# A nanobody against a Rhodococcus EVE domain protein

A loop aspartate stands out at this site, placing a negative charge right beside a stretch of valine, leucine and phenylalanine. It belongs to the target, an EVE domain-containing protein from Rhodococcus sp. SBT000017.

Target sequence: MIKCNPHKTDLAPMVASVKAHEHWCVADNYRTRLMVPGQPVLFWVSSHPRRGIWGAGTLTGTPVPGPQWKVASDIVLFDEPILASGIQSIAALSALEVFRSPQQSNPSWVDASAWAVIRQLLPSMM

Starting nanobody: DVQLQASGGGSVQAGGSLRLSCVASQNISSFFAMGWYRQVPGSQRERVALITSRRTSYAGSVEGRFTISRDNAKNSIYLQMNNLKPEDSAVYYCRAQSFGSYWGQGTQVTVSS

In silico complex, binder last:
Amino acid sequence: MIKCNPHKTDLAPMVASVKAHEHWCVADNYRTRLMVPGQPVLFWVSSHPRRGIWGAGTLTGTPVPGPQWKVASDIVLFDEPILASGIQSIAALSALEVFRSPQQSNPSWVDASAWAVIRQLLPSMM
Amino acid sequence: DVQLQASGGGSVQAGGSLRLSCVASQNISSFFAMGWYRQVPGSQRERVALITSRRTSYAGSVEGRFTISRDNAKNSIYLQMNNLKPEDSAVYYCRAQSFGSYWGQGTQVTVSS
Repeated sequence: MIKCNPHKTDLAPMVASVKAHEHWCVADNYRTRLMVPGQPVLFWVSSHPRRGIWGAGTLTGTPVPGPQWKVASDIVLFDEPILASGIQSIAALSALEVFRSPQQSNPSWVDASAWAVIRQLLPSMM
Repeated sequence: DVQLQASGGGSVQAGGSLRLSCVASQNISSFFAMGWYRQVPGSQRERVALITSRRTSYAGSVEGRFTISRDNAKNSIYLQMNNLKPEDSAVYYCRAQSFGSYWGQGTQVTVSS
């Protein structure tokens, strides 16, 4: 997951364009070193009344080293977010890193079994 | 594999209209979004319009002149381009997005003054 804190990054331009920003800061850690182009990515909004999964897409590059590591993505916002309260009520998803370690830097990991469950929650497409 | 076939480009005088079409090889209901992009030689490809199940979004330069629409039964999206300007001349690409991204081969639009 790529996580957005609305207190640090303005949501309004992304909602208006129906897309998340292309570039996101990531920590220099083992999760970041596993990121490759074409991987599915979920867009998580934290610290918000409608906290949860707001969009999905793919990574479009490998993480770029620097004073702040960055990764490129191409993420479309859903018409309605999948609320964290609904996700957390599902036993298979209650131990997700976004719940266990909410202060953790980008990215947050989603294992294969949790991903299979989340895919079934994704909104109806066009 | 998803294939996208764009058509409807051509030459028109400024103030004229064109309608672009894009047909997908599978149900477009399987995508998060579809859209139109355009590119002039030497520039980056820019987004023109995006459509989801309930929302549309436009580049500021085309808002009020262009309208994106879809027909799920025909696996198609359209771009109605009105009041065309020479600045709208470009190759127009159709795009479909899910956890992958798919591009059409493009259709040329040329607007003469």

Every structure and outcome here is computed, and none comes from a binding measurement. Numbering is sequential along each chain, with no antibody scheme. Each mutant is made from, and compared with, the current lead, initially the starting nanobody.

## The target's tail and the acidic loop

Ser29Ile in CDR1 with Arg95Asn in CDR3 leaves predicted binding essentially unchanged. Ile29 rests against target Met126, which serine only grazes, while Asn95 gives up both a salt bridge to target Asp74 and a like-charge approach to target Lys19. That lysine now hydrogen-bonds to binder Gln97 but lies near binder Arg47. Gains and losses may cancel, and the current lead stays.

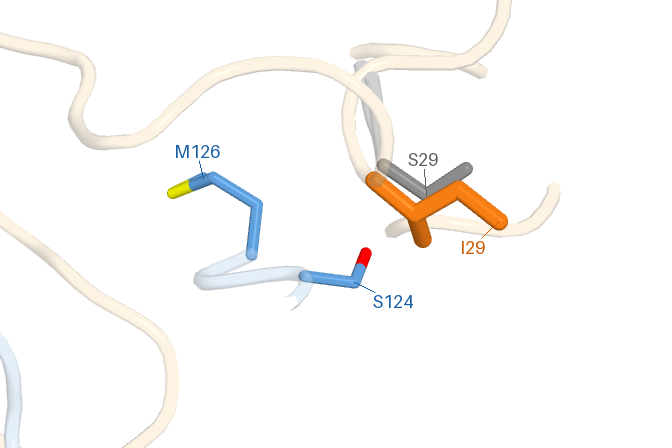
Ser29Ile beside target Ser124 and Met126, with the old side chain gray, the new one orange and target residues blue. Here and below, any dashes link polar atoms that lie close in one sampled model; a bond that most other predictions lack is treated as absent in the text.

Arg55Ile in CDR2 is predicted to weaken binding. The arginine lies against target Val18, hydrogen-bonds to the backbone of target Phe78 and pairs with target Asp79. Isoleucine cannot supply those polar contacts, a likely cost, although the mutant has no reliable modelled placement.

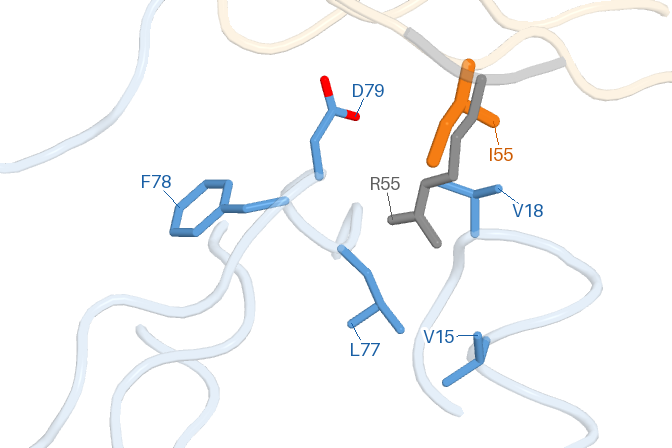
Arg55Ile with target Val18, Phe78 and Asp79.

For Ser29Ile, Ser30Asp and Ala33Ile, all in CDR1, the predicted effect is negative. The serines only brush the target's terminal methionines, and Ala33 meets target Val76. The new complex is too uncertain to show which mutation is responsible.

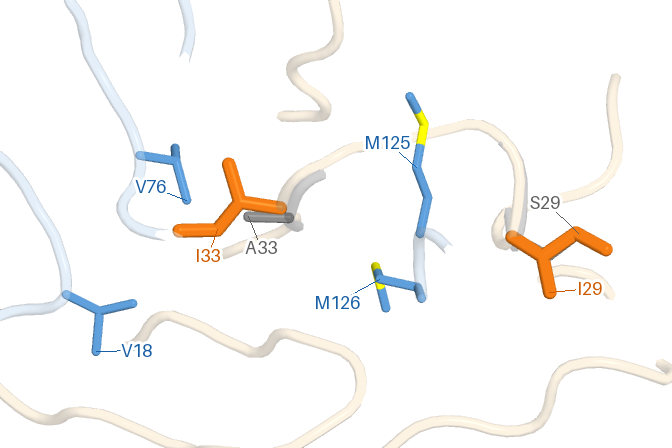
Ser29Ile and Ala33Ile, laid onto the earlier design's pose, with target Val18, Val76 and Met126.

Ser29Ala with Ser57Gly in CDR2 is expected to hurt. Ala29 gains a main-chain hydrogen bond with target Met125, but Gly57 loses serine's contact with target Ser17. That loss, or glycine's flexibility, may outweigh the gain.

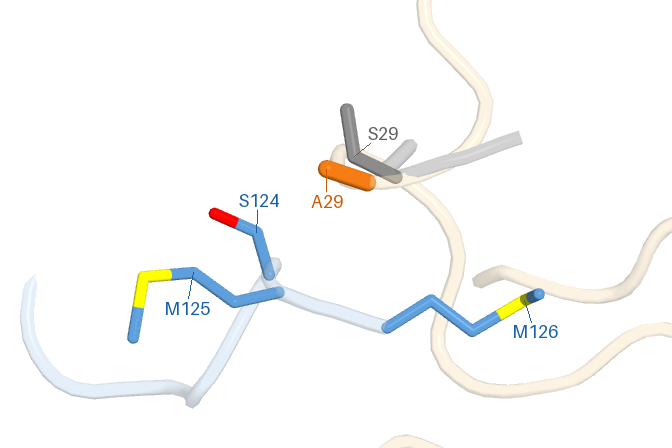
Ser29Ala near target Ser124, Met125 and Met126.

The CDR2 mutant carrying Leu50Tyr and Thr52Pro is expected to be a weaker binder. In the current lead, Leu50 touches target Val18 and Thr52 hydrogen-bonds to target Asp79. Proline has no hydrogen-bond donor and tyrosine needs more room than leucine, but without a dependable pose both explanations are tentative.

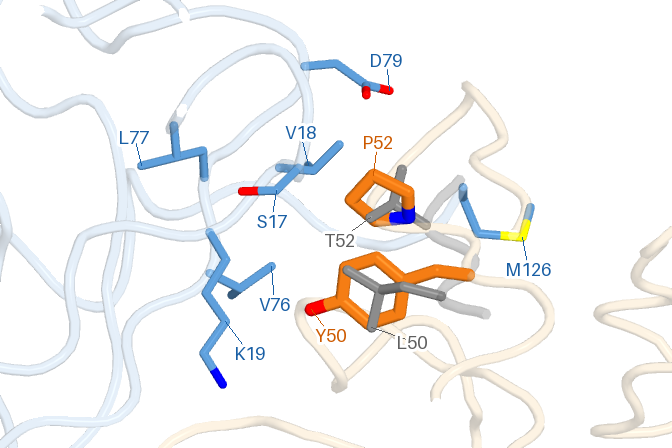
Leu50Tyr and Thr52Pro with target Val18, Lys19 and Asp79.

Phe31Ile in CDR1 is predicted to strengthen binding, and this mutant becomes the current lead. Phenylalanine merely skims the target's tail. Ile31 nestles against target Met125, and hydrogen-bonds through its backbone to target Ser124 and the Met125 backbone, which binder Asn72 now also reaches. The smaller, branched side chain probably lets the main chains draw together.

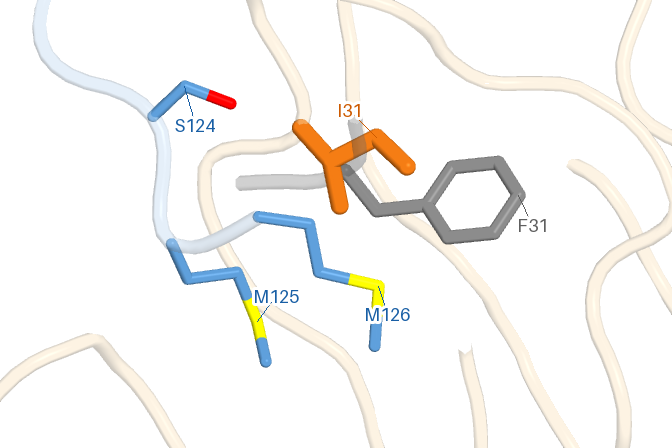
Phe31Ile with target Ser124, Met125 and Met126.

## The CDR2 edge and the hydrophobic patch

With Arg55Phe and Ser57Trp, predicted binding is reduced. Trp57 reaches target Ser17, where serine now makes only glancing contacts nearby. Phe55 leans on target Asp79 without arginine's salt bridge or its bond to the target backbone, which suggests that a ring is a poor partner for this carboxylate.

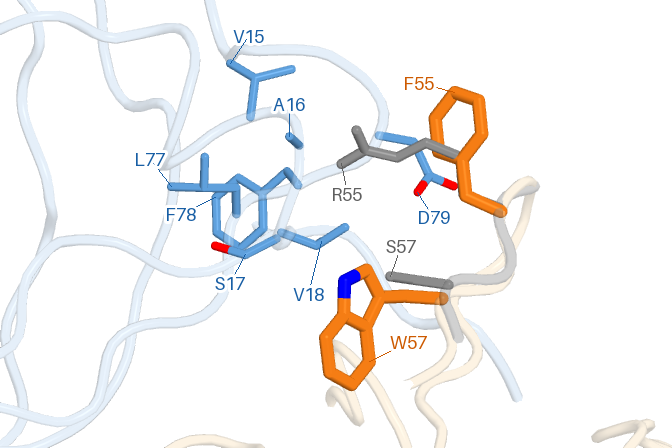
Arg55Phe and Ser57Trp with target Ser17, Phe78 and Asp79.

Phe32Tyr, Thr52Phe and Arg54Lys together have a strongly negative predicted effect. Binder Phe32 normally sits among target Ala56, Val76, Phe78 and Leu122, while Thr52 bonds to target Asp79 and Arg54 pairs with target Glu80. A hydroxyl in that greasy patch or a ring beside the aspartate could be costly, but no trustworthy pose emerges to check either idea.

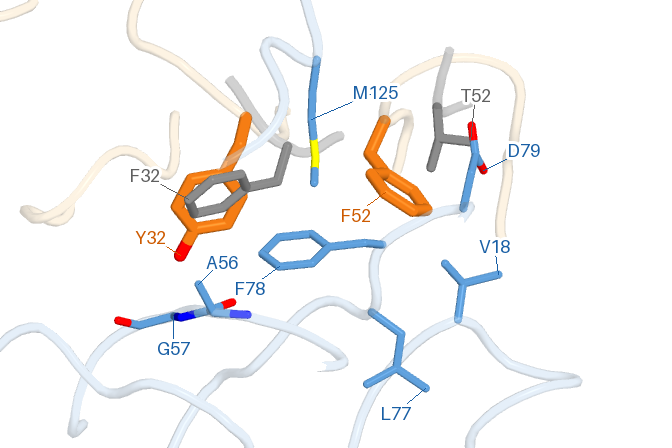
Phe32Tyr and Thr52Phe with target Ala56, Phe78 and Asp79.

Ser57Asn, Arg95Asn and Gly100Thr are jointly expected to help, and all enter the current lead. The Asn57 amide reaches the backbone of target Ala16, and the residue settles against target Ser17. In CDR3, Asn95 drops the salt bridge to target Asp74, and Thr100, like glycine, hardly meets target Thr58. New hydrogen bonds link binder Arg55 to the backbone of target Leu77, and the binder's Phe99 backbone to target Thr58. The added bonds may explain the gain, but no single mutation can take the credit.

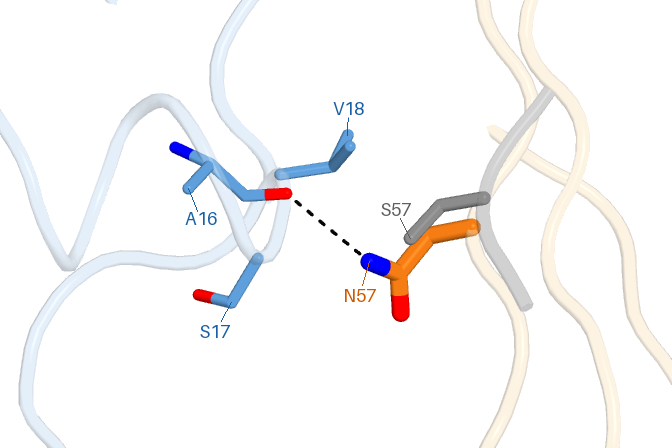
Ser57Asn with target Ala16, Ser17 and Val18.

Met34Ala in CDR1 with Phe99Leu in CDR3 is predicted to weaken binding. Ala34 keeps target Met125 but loses Met126. Leu99 still meets target Pro40, Trp115 and Leu122 and adds Arg119, yet loses target Ala56, Gly57 and the bond to Thr58. Binder Arg55 also releases target Leu77. The smaller side chains seem to fill their surfaces less completely.

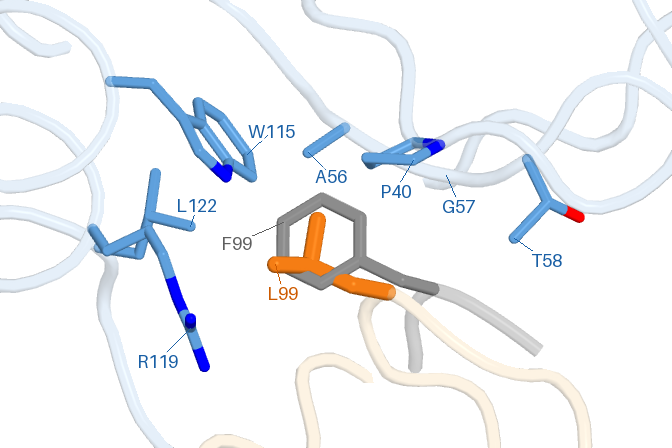
Phe99Leu among target Pro40, Ala56, Trp115 and Leu122.

Arg55Tyr is expected to make a much weaker binder. Arginine here bonds to the backbone of target Val15, Leu77 and Phe78 as well as pairing with Asp79. Tyrosine only rests against the aspartate, and binder Asn57 slips off target Ser17. As with isoleucine and phenylalanine, the likely problem is that a neutral side chain cannot match arginine's charge and spread of donors.

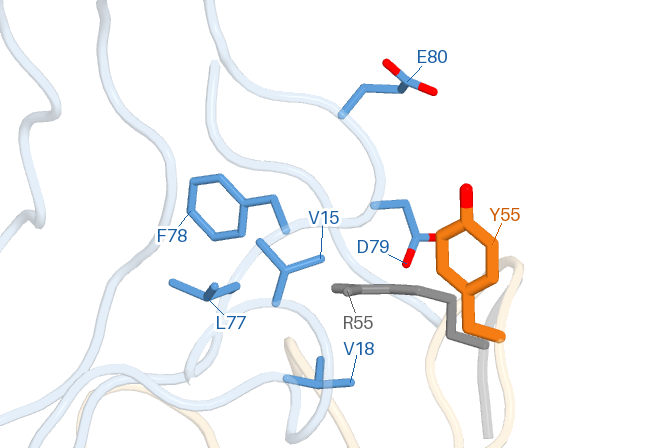
Arg55Tyr with target Val15, Leu77, Phe78 and Asp79.

## The last helix and the paired valines

With Ser30Arg and Ala33Val, predicted binding is improved, and both join the current lead. Serine scarcely reaches target Ser124, whereas Arg30 lies along target Leu122 and Ser124 and bonds to the backbone of target Arg119 and Leu122. Carbonyls exposed near a helix end generally suit a positive donor. Val33 keeps target Val76 and adds Val18, which binder Thr52 now also touches, although binder Arg47 loses a bond to the backbone of target Ser17. Either mutation, or both, may provide the benefit.

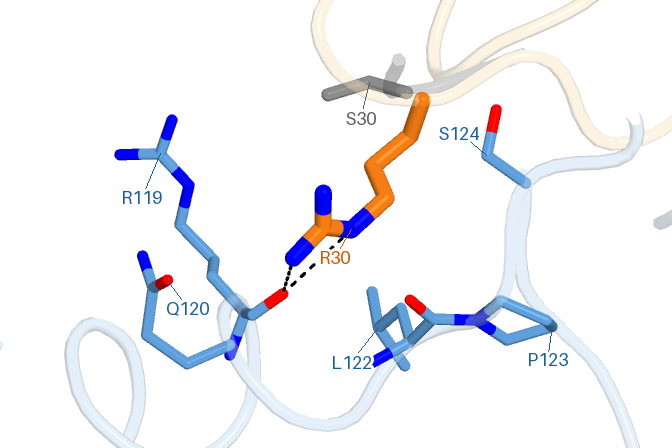
Ser30Arg with target Arg119, Leu122 and Ser124.

Val33Lys is expected to hurt badly. Lysine retains target Val76 but leaves Val18 and brings its charge close to target Lys19. Binder Thr52 also loses target Val18, and Arg55 loses its bonds to target Leu77 and Phe78. Repulsion and extra length plausibly disturb the neighbouring CDR2.

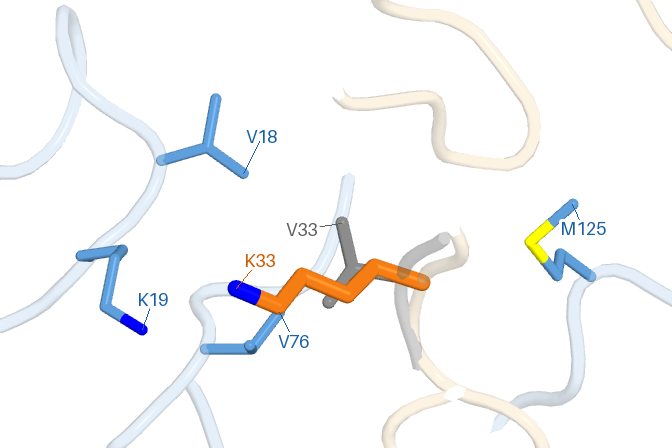
Val33Lys with target Val18, Lys19 and Val76.

The predicted effect of Thr52Arg with Asn57Arg is negative. Arg52 trades threonine's hydrogen bond to target Asp79 for a salt bridge and bonds to the backbone of target Phe78, while Arg57 keeps the bond to target Ala16. Elsewhere some contacts form, but binder Arg30, Val33 and Leu50 lose packing against target Leu122, Val18 and Lys19, respectively. These mixed changes do not clearly explain the result.

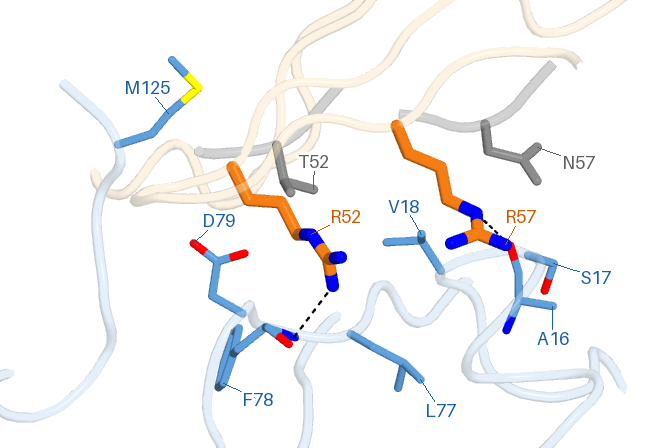
Thr52Arg and Asn57Arg with target Ala16, Phe78 and Asp79.

Arg30Tyr, Ile31Val and Met34Tyr reduce predicted binding. Tyr30 only grazes the helix end where arginine hydrogen-bonds. Val31 preserves the backbone bonds but loses its snug fit with target Met125, and Tyr34 loses target Met126. Each position gives something up, so the cost may be shared.

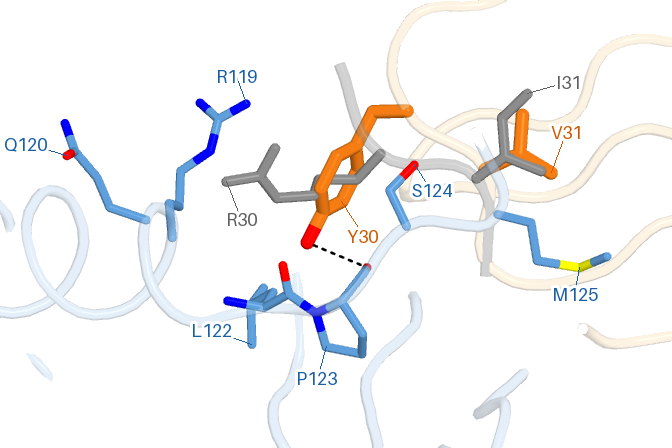
Arg30Tyr and Ile31Val with target Arg119, Leu122 and Met125.

Ser29Leu with Phe32Leu is expected to give a weaker binder. Leu29 finds no lasting partner where serine brushes target Ser124. Leu32 holds target Val76 and Phe78 but exchanges Ala56 and Leu122 for Pro123. Despite new contacts elsewhere, binder Arg30 loses its bonds to the helix end, so the phenylalanine ring may help seat CDR1.

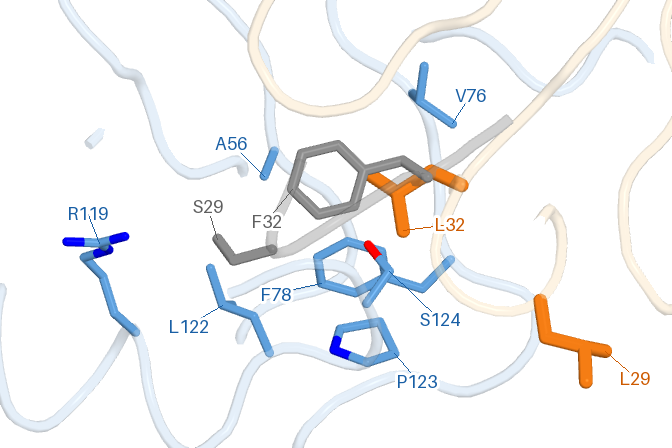
Phe32Leu and Ser29Leu with target Ala56, Val76, Phe78 and Leu122.

## The acidic loop and the adjoining strand

Arg54Ile with Arg55Thr is predicted to weaken binding greatly. The arginines form the salt bridges to target Glu80 and Asp79, and neither replacement is charged. Losing that pairing is the probable cause, though the mutant cannot be placed with confidence.

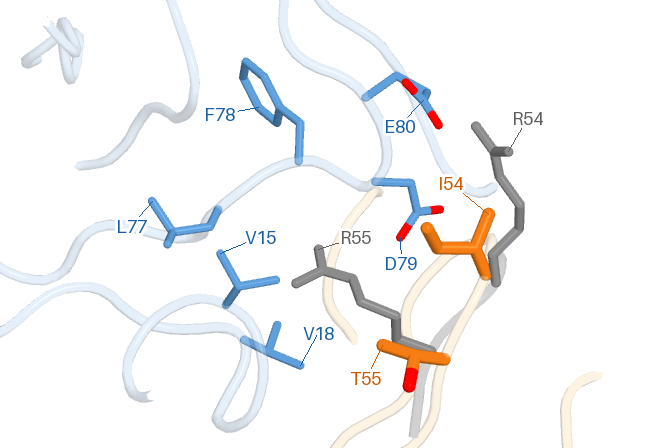
Arg54Ile and Arg55Thr, laid onto the earlier design's pose, with target Phe78, Asp79 and Glu80.

With Gln97Trp in CDR3, predicted binding is sharply reduced. Glutamine hydrogen-bonds to target Lys19 and to both side chain and backbone of target Asp74, while touching target Val76. Its amide donates and accepts, which a bulky indole cannot match. That reading is an inference, since the mutant's pose is unresolved.

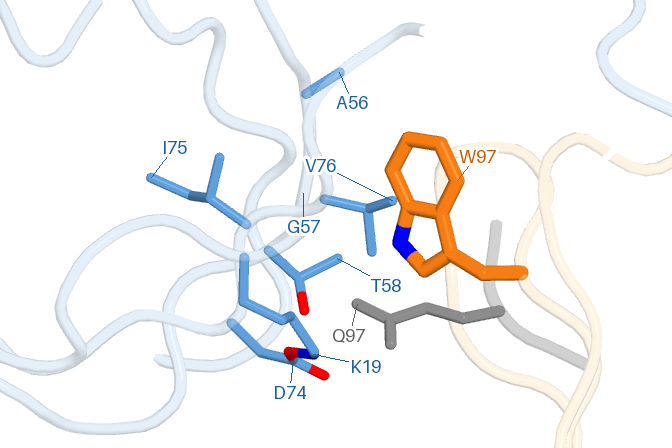
Gln97Trp with target Lys19, Asp74 and Val76.

## The whole interface

The best design carries Ser30Arg, Phe31Ile, Ala33Val, Ser57Asn, Arg95Asn and Gly100Thr. It is expected to be a far stronger binder than the starting nanobody, and its interface is modelled with confidence.

Final sequence: DVQLQASGGGSVQAGGSLRLSCVASQNISRIFVMGWYRQVPGSQRERVALITSRRTNYAGSVEGRFTISRDNAKNSIYLQMNNLKPEDSAVYYCNAQSFTSYWGQGTQVTVSS

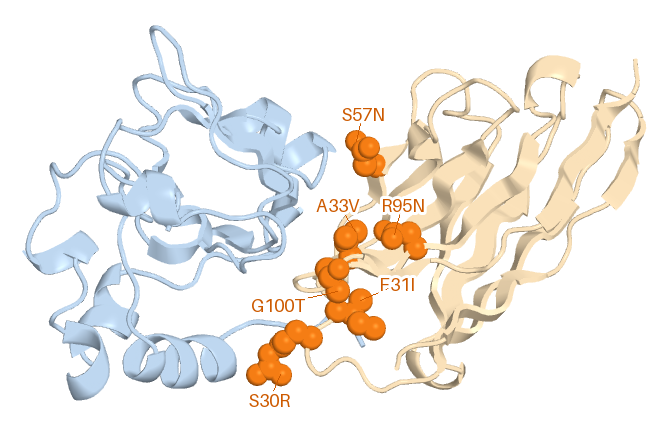
The final complex, with the target pale blue, the binder pale orange and side chains that differ from the start as orange spheres.

The predictions favor a binder that meets the target's acidic loop with positive charge. Binder Arg55 is the clearest case, engaging target Asp79 and the nearby backbone, with binder Arg54 facing target Glu80. Compact polar residues, Thr52 and Asn57, complete the binder's CDR2 edge, and its Gln97 amide bridges target Lys19 and Asp74.

On the hydrophobic surface, the favored binder keeps phenylalanine at 32 and 99 and a small nonpolar residue, valine, at 33. Its Ile31 and Met34 hold the target's methionine tail, and its Arg30 bonds to the backbone at the helix end. Several of these preferences rest on combined mutations and are less certain than those at 31, 55 and 97.

The predictions disfavor neutral replacements for Arg55, lysine at 33 beside target Lys19, and tryptophan at 97. More tentatively, they argue against shrinking the phenylalanines at 32 and 99 or putting large side chains at 52 and 57, even when these add contacts.